# Editing a nanobody against a Hymenobacter outer membrane efflux protein

A tryptophan on a helix of the target, an outer membrane efflux protein from Hymenobacter, offers its broad indole ring to the starting nanobody. All structures and effects on binding described here come from prediction, not from laboratory measurement.

Target sequence: MKKIYVAALLLAGFMAPSAAQAGNGDESLKSRAAVLTRRMSETTKLDEGQYLKVKQLNLRMLGEVADIKARYNGTPALDEQLSQVQMRYEWDLAAILWPRQMAAYTQSKLNVTAFNGR

Starting nanobody: QVQLQESGGGLVQAGGSLRLSCAASGNIFGIYLMGWYRQAPGKERELVASIFTPGSTSYADSVKGRFTISRDNAKNTVYLQMNSLKPEDTAVYYCAALKFDDDDGDYYPGGNREYWGQGTQVTVSS

Here is the predicted structure of the unmutated complex.
Amino acid sequence: MKKIYVAALLLAGFMAPSAAQAGNGDESLKSRAAVLTRRMSETTKLDEGQYLKVKQLNLRMLGEVADIKARYNGTPALDEQLSQVQMRYEWDLAAILWPRQMAAYTQSKLNVTAFNGR
Amino acid sequence: QVQLQESGGGLVQAGGSLRLSCAASGNIFGIYLMGWYRQAPGKERELVASIFTPGSTSYADSVKGRFTISRDNAKNTVYLQMNSLKPEDTAVYYCAALKFDDDDGDYYPGGNREYWGQGTQVTVSS
Repeated sequence: MKKIYVAALLLAGFMAPSAAQAGNGDESLKSRAAVLTRRMSETTKLDEGQYLKVKQLNLRMLGEVADIKARYNGTPALDEQLSQVQMRYEWDLAAILWPRQMAAYTQSKLNVTAFNGR
Repeated sequence: QVQLQESGGGLVQAGGSLRLSCAASGNIFGIYLMGWYRQAPGKERELVASIFTPGSTSYADSVKGRFTISRDNAKNTVYLQMNSLKPEDTAVYYCAALKFDDDDGDYYPGGNREYWGQGTQVTVSS
């Protein structure tokens, strides 16, 4: 349960429910990255160049999460490994986004309410 | 054209403290995110702490509660206060900055540019 929160928090910071689908592993990740990027574009107003870079970053992040889950599921190290992916992702995202866009992303993570699972 | 200069590294016993400094100079207008990475021998570089506005900080789980990042805007300097040091904290520590760069010819695709210091060694003996 706690292991999923790190990945869910990273995605839930901008996302309605995931639209991930069954399919080929690689094609499923590409589809999930495209959905995630579209949602982020609606929230942060990505320009066309940013959109492409964020999509590539999201694809890489989703692949890293999948790999970490496959390697570390059921171990004490899982949460730390997912936390490291989240930190790297957010730094790389900040390198693509303008400061106001990054603030919008960060604000969605800071607006946790009494219904925390948010 | 940003230069980042780290200082404050050294040798310290486990349980001890060090304070790293990173002074930014040159064309520093538009620096909005600064942070500390570290790299131990034979390991990949990892982000340890970041700060992009006063009060907006992030930390690796391995250093939470022990390390504090802060920024002095008047001095264009970021600090990493490292308490309760462990041998596992031994690494070269690098300062990094992201600049929203309105300088022609200096900015990245996507409008931002990343700068790095040369690193400062921190060695924690057991």

Numbering is sequential along each chain, not by an antibody scheme. The tryptophan, target Trp91, initially touches the binder's Leu33, Tyr37, Leu47, Ser50, Ala96 and Leu98. Each trial edits the working design, the best so far, and is compared with it.

## 1. S56E and S58Y

The CDR2 edits S56E and S58Y give a poorer predicted binder. Binder Ser56 has no stable contact beforehand, and Ser58 only grazes target Met87. The variant cannot be placed reliably, so it is unclear whether the added charge or the bulk is responsible. Both serines stay.

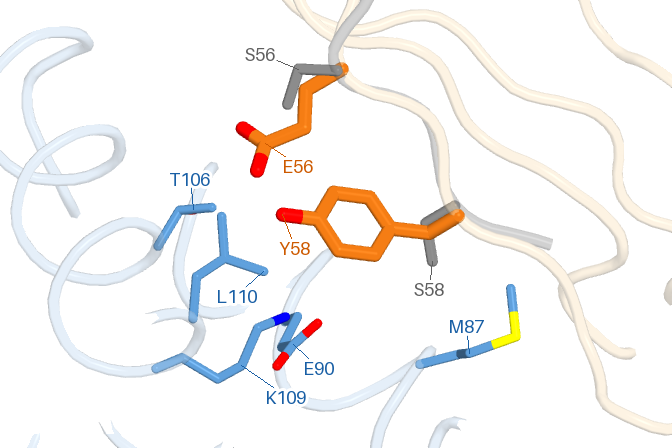
S56E and S58Y near target Met87, Glu90 and Thr106, with old side chains gray, new ones orange and target residues blue. In every panel, a dashed line is a polar contact in that particular model; a bond that most other predictions lack is treated as absent in the text.

## 2. N112L

With N112L in CDR3, the design comes out far behind in the prediction. Binder Asn112 hydrogen-bonds to the backbone of target Ala94 and Leu97, which a leucine side chain cannot do. No dependable pose emerges, suggesting that these bonds help anchor the starting design. Asparagine stays.

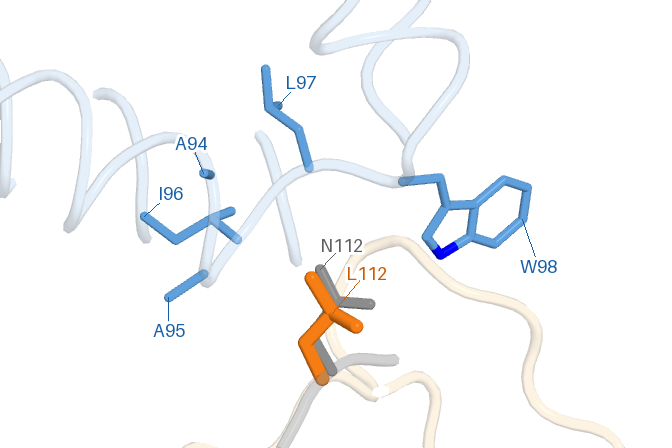
N112L laid onto the earlier pose, beside target Ala94, Ala95 and Leu97.

## 3. F100T

The CDR3 edit F100T gives a better predicted binder and enters the working design. Threonine rests against target Trp98 and Pro99, just as phenylalanine does. The contact partners do not explain the gain, though a compact side chain may fit this target loop more easily.

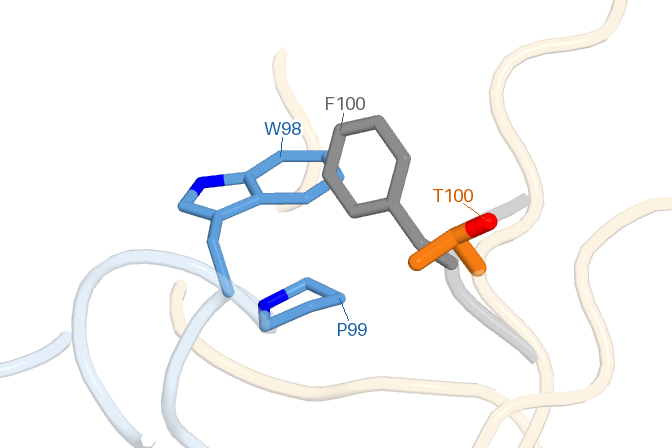
F100T beside target Trp98 and Pro99.

## 4. T100R

At the same position, T100R comes out behind in the prediction. Arginine still touches target Trp98 but loses Pro99, and binder Asn112 loses its hydrogen bonds to the backbone of target Ala95 and Leu97. The long, charged side chain may unsettle the way CDR3 sits. Threonine is retained.

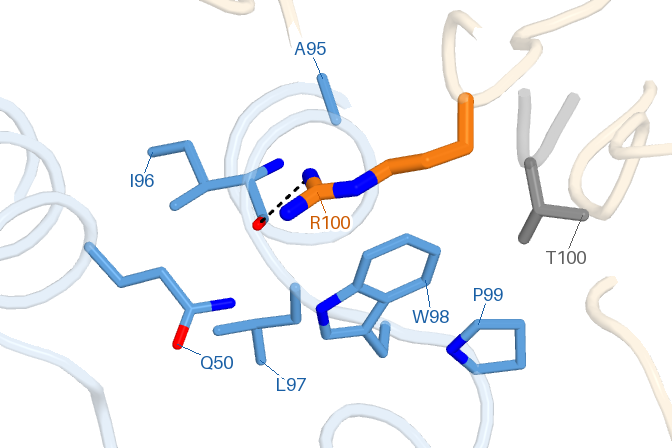
T100R with target Ala95, Leu97, Trp98 and Pro99.

## 5. P54D

P54D, in CDR2, comes out ahead in the prediction and is carried forward. Neither proline nor aspartate holds a contact here, but binder Tyr32 gains packing against target Ala94. The benefit may be indirect, since replacing proline frees the loop's backbone.

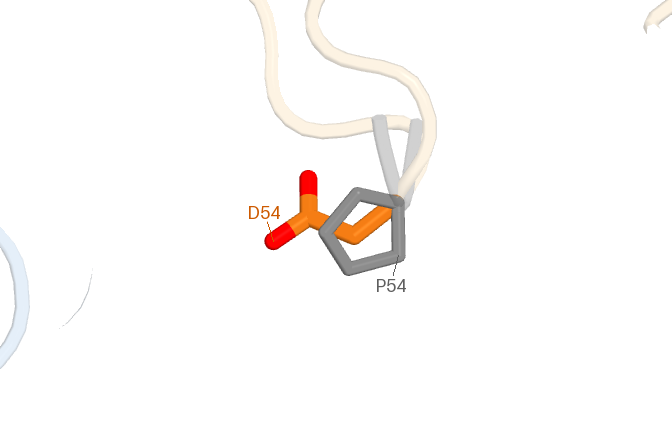
P54D, with no target residue close enough to draw.

## 6. Y32N and G110N

Together, Y32N in CDR1 and G110N in CDR3 make a better predicted binder, and both are kept. Like the tyrosine, Asn32 hydrogen-bonds to the backbone of target Ala94 and Leu97 and touches Pro99, but it trades packing on Ala94 for Met102. Binder position 110 loses its backbone hydrogen bond to target Lys53.

The pose also shifts. Binder Leu33 gains target Ala94 and binder Leu47 gains target Arg88, while binder Glu46 approaches the similarly charged target Glu80. Binder Tyr37 loses its hydrogen bond to target Trp91, Ser50 its packing on that ring, and Asp61 its hydrogen bond to target Ser83. Neither edit can be credited alone.

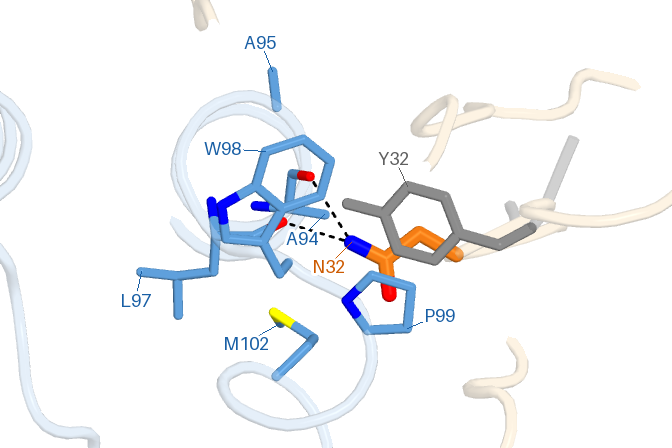
Y32N with target Ala94, Leu97, Pro99 and Met102.

## 7. N112H

N112H, in CDR3, comes out about level in the prediction and is not adopted. In the current pose, neither asparagine nor histidine makes a lasting contact. The position probably tolerates change because it no longer provides the bonds it did in trial 2.

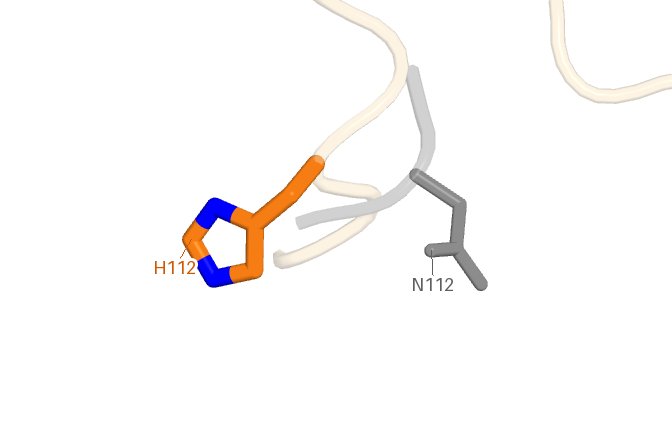
N112H with the old binder laid onto the new pose and no target residue within drawing range.

## 8. D104E and R113K

The CDR3 pair D104E and R113K is a much poorer predicted binder and is dropped. Both edits preserve charge, and neither position engages the target steadily before or after. Yet binder Asn32 loses target Met102, Leu47 loses target Arg88, and Ser50 loses a hydrogen bond to target Trp91. Even conservative edits may act at a distance, perhaps by reshaping the loop.

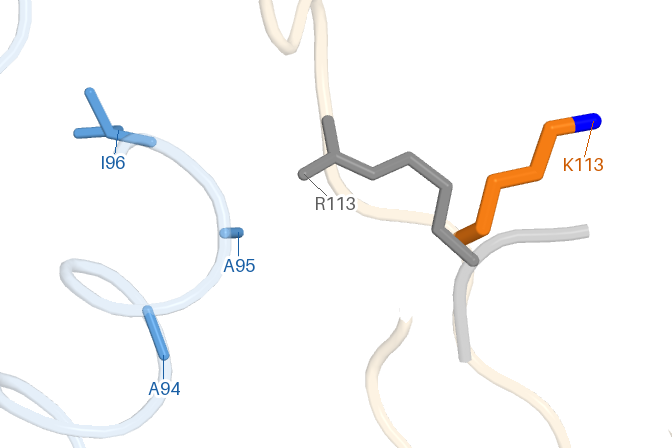
R113K near target Ala94, Ala95 and Ile96.

## 9. Y59D and Y107S

Y59D in CDR2 and Y107S in CDR3 leave the design behind in the prediction. Binder position 59 brushes target Ser83 and Met87 with either side chain, while position 107 loses a faint contact with target Lys53. Such small changes do not explain the result. Both tyrosines stay.

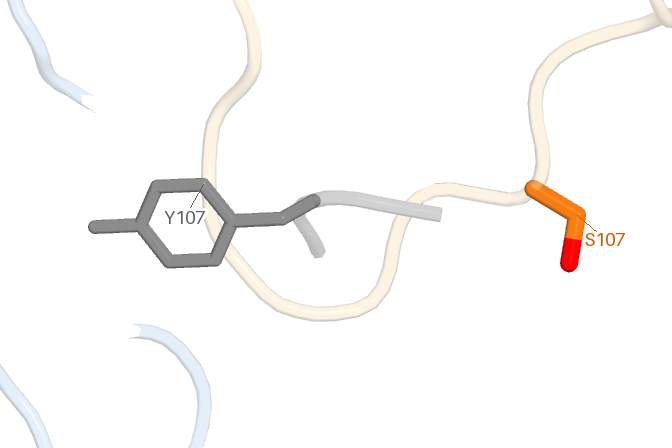
Y107S with the old binder laid onto the new pose and no target residue near enough to show.

## 10. N32Y and Y107N

Combining N32Y in CDR1 with Y107N in CDR3 yields a far poorer predicted binder. The restored Tyr32 packs against target Ala94 and Pro99 and keeps the hydrogen bond to Ala94's backbone, but loses Leu97 and Met102. Binder position 107 no longer grazes target Lys53.

The pose moves, with binder Tyr37 and Ser50 regaining their earlier contacts with target Trp91 and binder Asn112 meeting target Ala95. Binder Leu33 leaves target Ala94, Leu47 loses a backbone hydrogen bond to target Gln84, and Glu46 moves away from target Glu80. Asparagine may suit position 32 better, although removing Tyr107 could also contribute. Neither edit is kept.

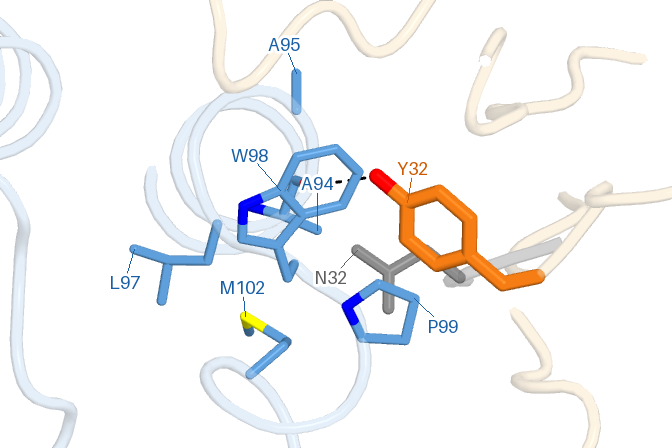
N32Y beside target Ala94, Leu97, Pro99 and Met102.

## 11. A96Y and D101L

The prediction puts the CDR3 edits A96Y and D101L far behind, and both are discarded. Beforehand, binder Ala96 lies against target Trp91 and binder Asp101 skims target Trp98. The variant has no reliable pose. Tyrosine may crowd Trp91, though the loss of the aspartate could matter too.

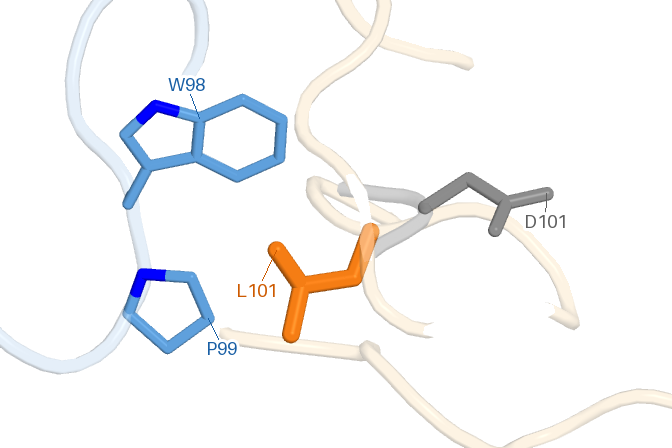
D101L laid onto the earlier pose, near target Trp98 and Pro99.

## 12. G35L and S58G

G35L in CDR1 with S58G in CDR2 is a much poorer predicted binder, so neither is retained. Binder Gly35 lightly touches target Trp91, while binder Ser58 by now packs against target Met87 and hydrogen-bonds to Glu90. The variant cannot be positioned with confidence. Leucine may take up space the indole needs, and glycine lacks serine's hydroxyl, so either could be responsible.

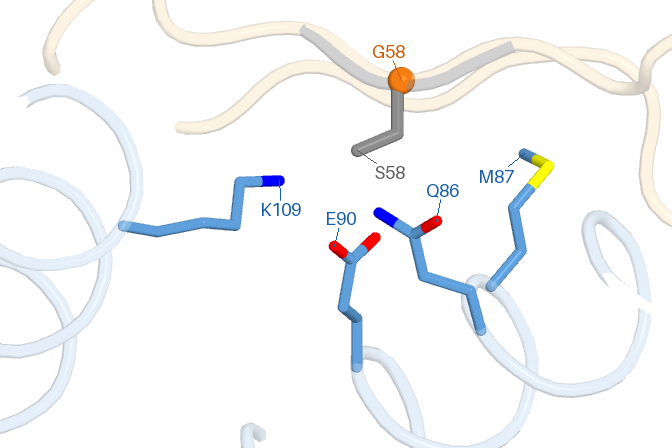
S58G laid onto the earlier pose, near target Met87 and Glu90.

## 13. L98I and R113P

With L98I and R113P in CDR3, the design comes out ahead in the prediction, and both edits are kept. Binder Ile98 retains leucine's contacts with target Trp91 and Ala95 but gives up Ala94. Pro113 settles against Trp91, whereas the arginine has no stable partner. Binder Pro109 also gains a backbone hydrogen bond to target Arg60 and packing against Asp92 and Ile96. Proline's ring suits an aromatic surface and may steady the loop, but its effect is not separated from that of L98I.

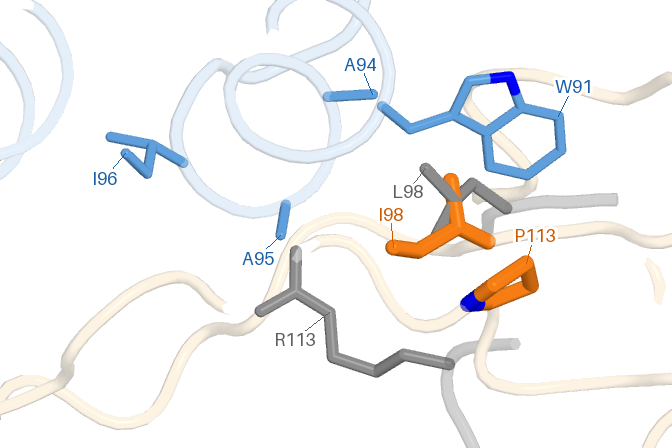
L98I and R113P with target Trp91, Ala94, Ala95 and Ile96.

## 14. D104N

The CDR3 edit D104N makes essentially no difference in the prediction and is not adopted. Neither side chain holds a target contact, though binder Pro109 loses its packing on target Asp92. The charge at position 104 appears dispensable.

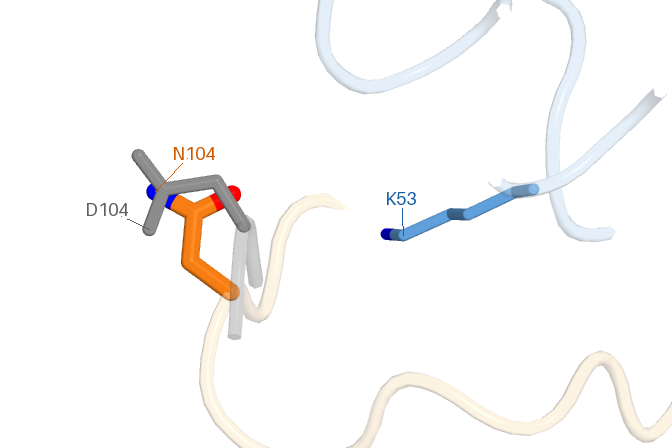
D104N near target Lys53.

## 15. N32G and L33F

In CDR1, N32G and L33F come out far behind in the prediction and are dropped. Binder Asn32 bonds to the backbone of target Ala94 and Leu97 and packs against Ala94, Pro99 and Met102, while binder Leu33 touches target Trp91 and Ala94. The variant yields no trustworthy pose. Glycine removes the bonding side chain and phenylalanine may be too large, so the cause remains ambiguous.

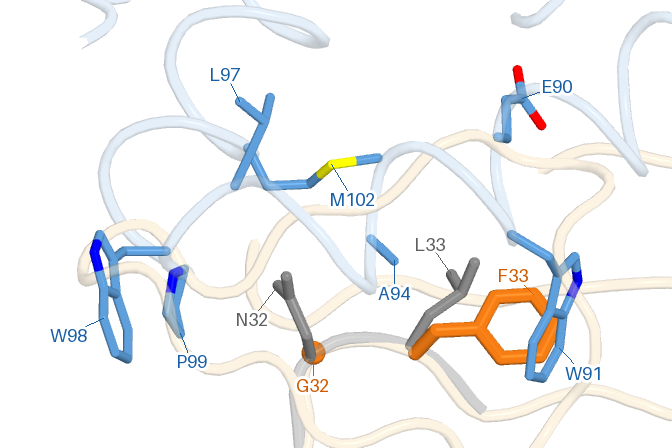
N32G and L33F laid onto the earlier pose, with target Trp91, Ala94, Leu97, Pro99 and Met102.

## The final design

The best design, from trial 13, carries Y32N, P54D, L98I, F100T, G110N and R113P. It is a far better predicted binder than the start, and its interface is modelled with confidence.

Final nanobody: QVQLQESGGGLVQAGGSLRLSCAASGNIFGINLMGWYRQAPGKERELVASIFTDGSTSYADSVKGRFTISRDNAKNTVYLQMNSLKPEDTAVYYCAAIKTDDDDGDYYPNGNPEYWGQGTQVTVSS

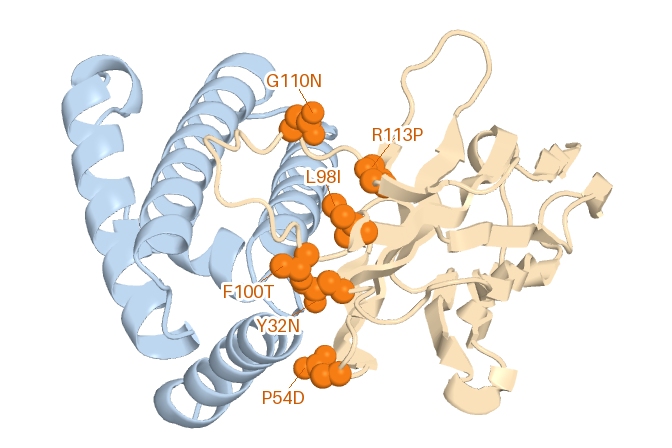
The final complex, with the target pale blue, the binder pale orange and side chains that differ from the start as orange spheres.

## What the predictions favor

The predictions favor a snug, largely nonpolar surround for target Trp91, formed by binder Leu33, Tyr37, Leu47, Ala96, Ile98 and Pro113, with a hydrogen bond from Ser50. The target backbone at Ala94 and Leu97 suits a polar partner such as binder Asn32. Beside target Trp98, binder position 100 does better with compact threonine than with phenylalanine or arginine.

Small polar side chains serve in CDR2, where Ser58 bonds to target Glu90 and, in the final pose, Asp54 bonds to target Thr106. The CDR3 backbone adds bonds to target Lys53, Arg60, Asp92 and Ala95.

The predictions argue against added bulk at binder positions 33, 35 and 96, and against replacing Asn32, Ser58 or Tyr107, although all of this evidence comes from paired edits. Positions without direct contacts also deserve care, since editing them can alter the modelled interface elsewhere.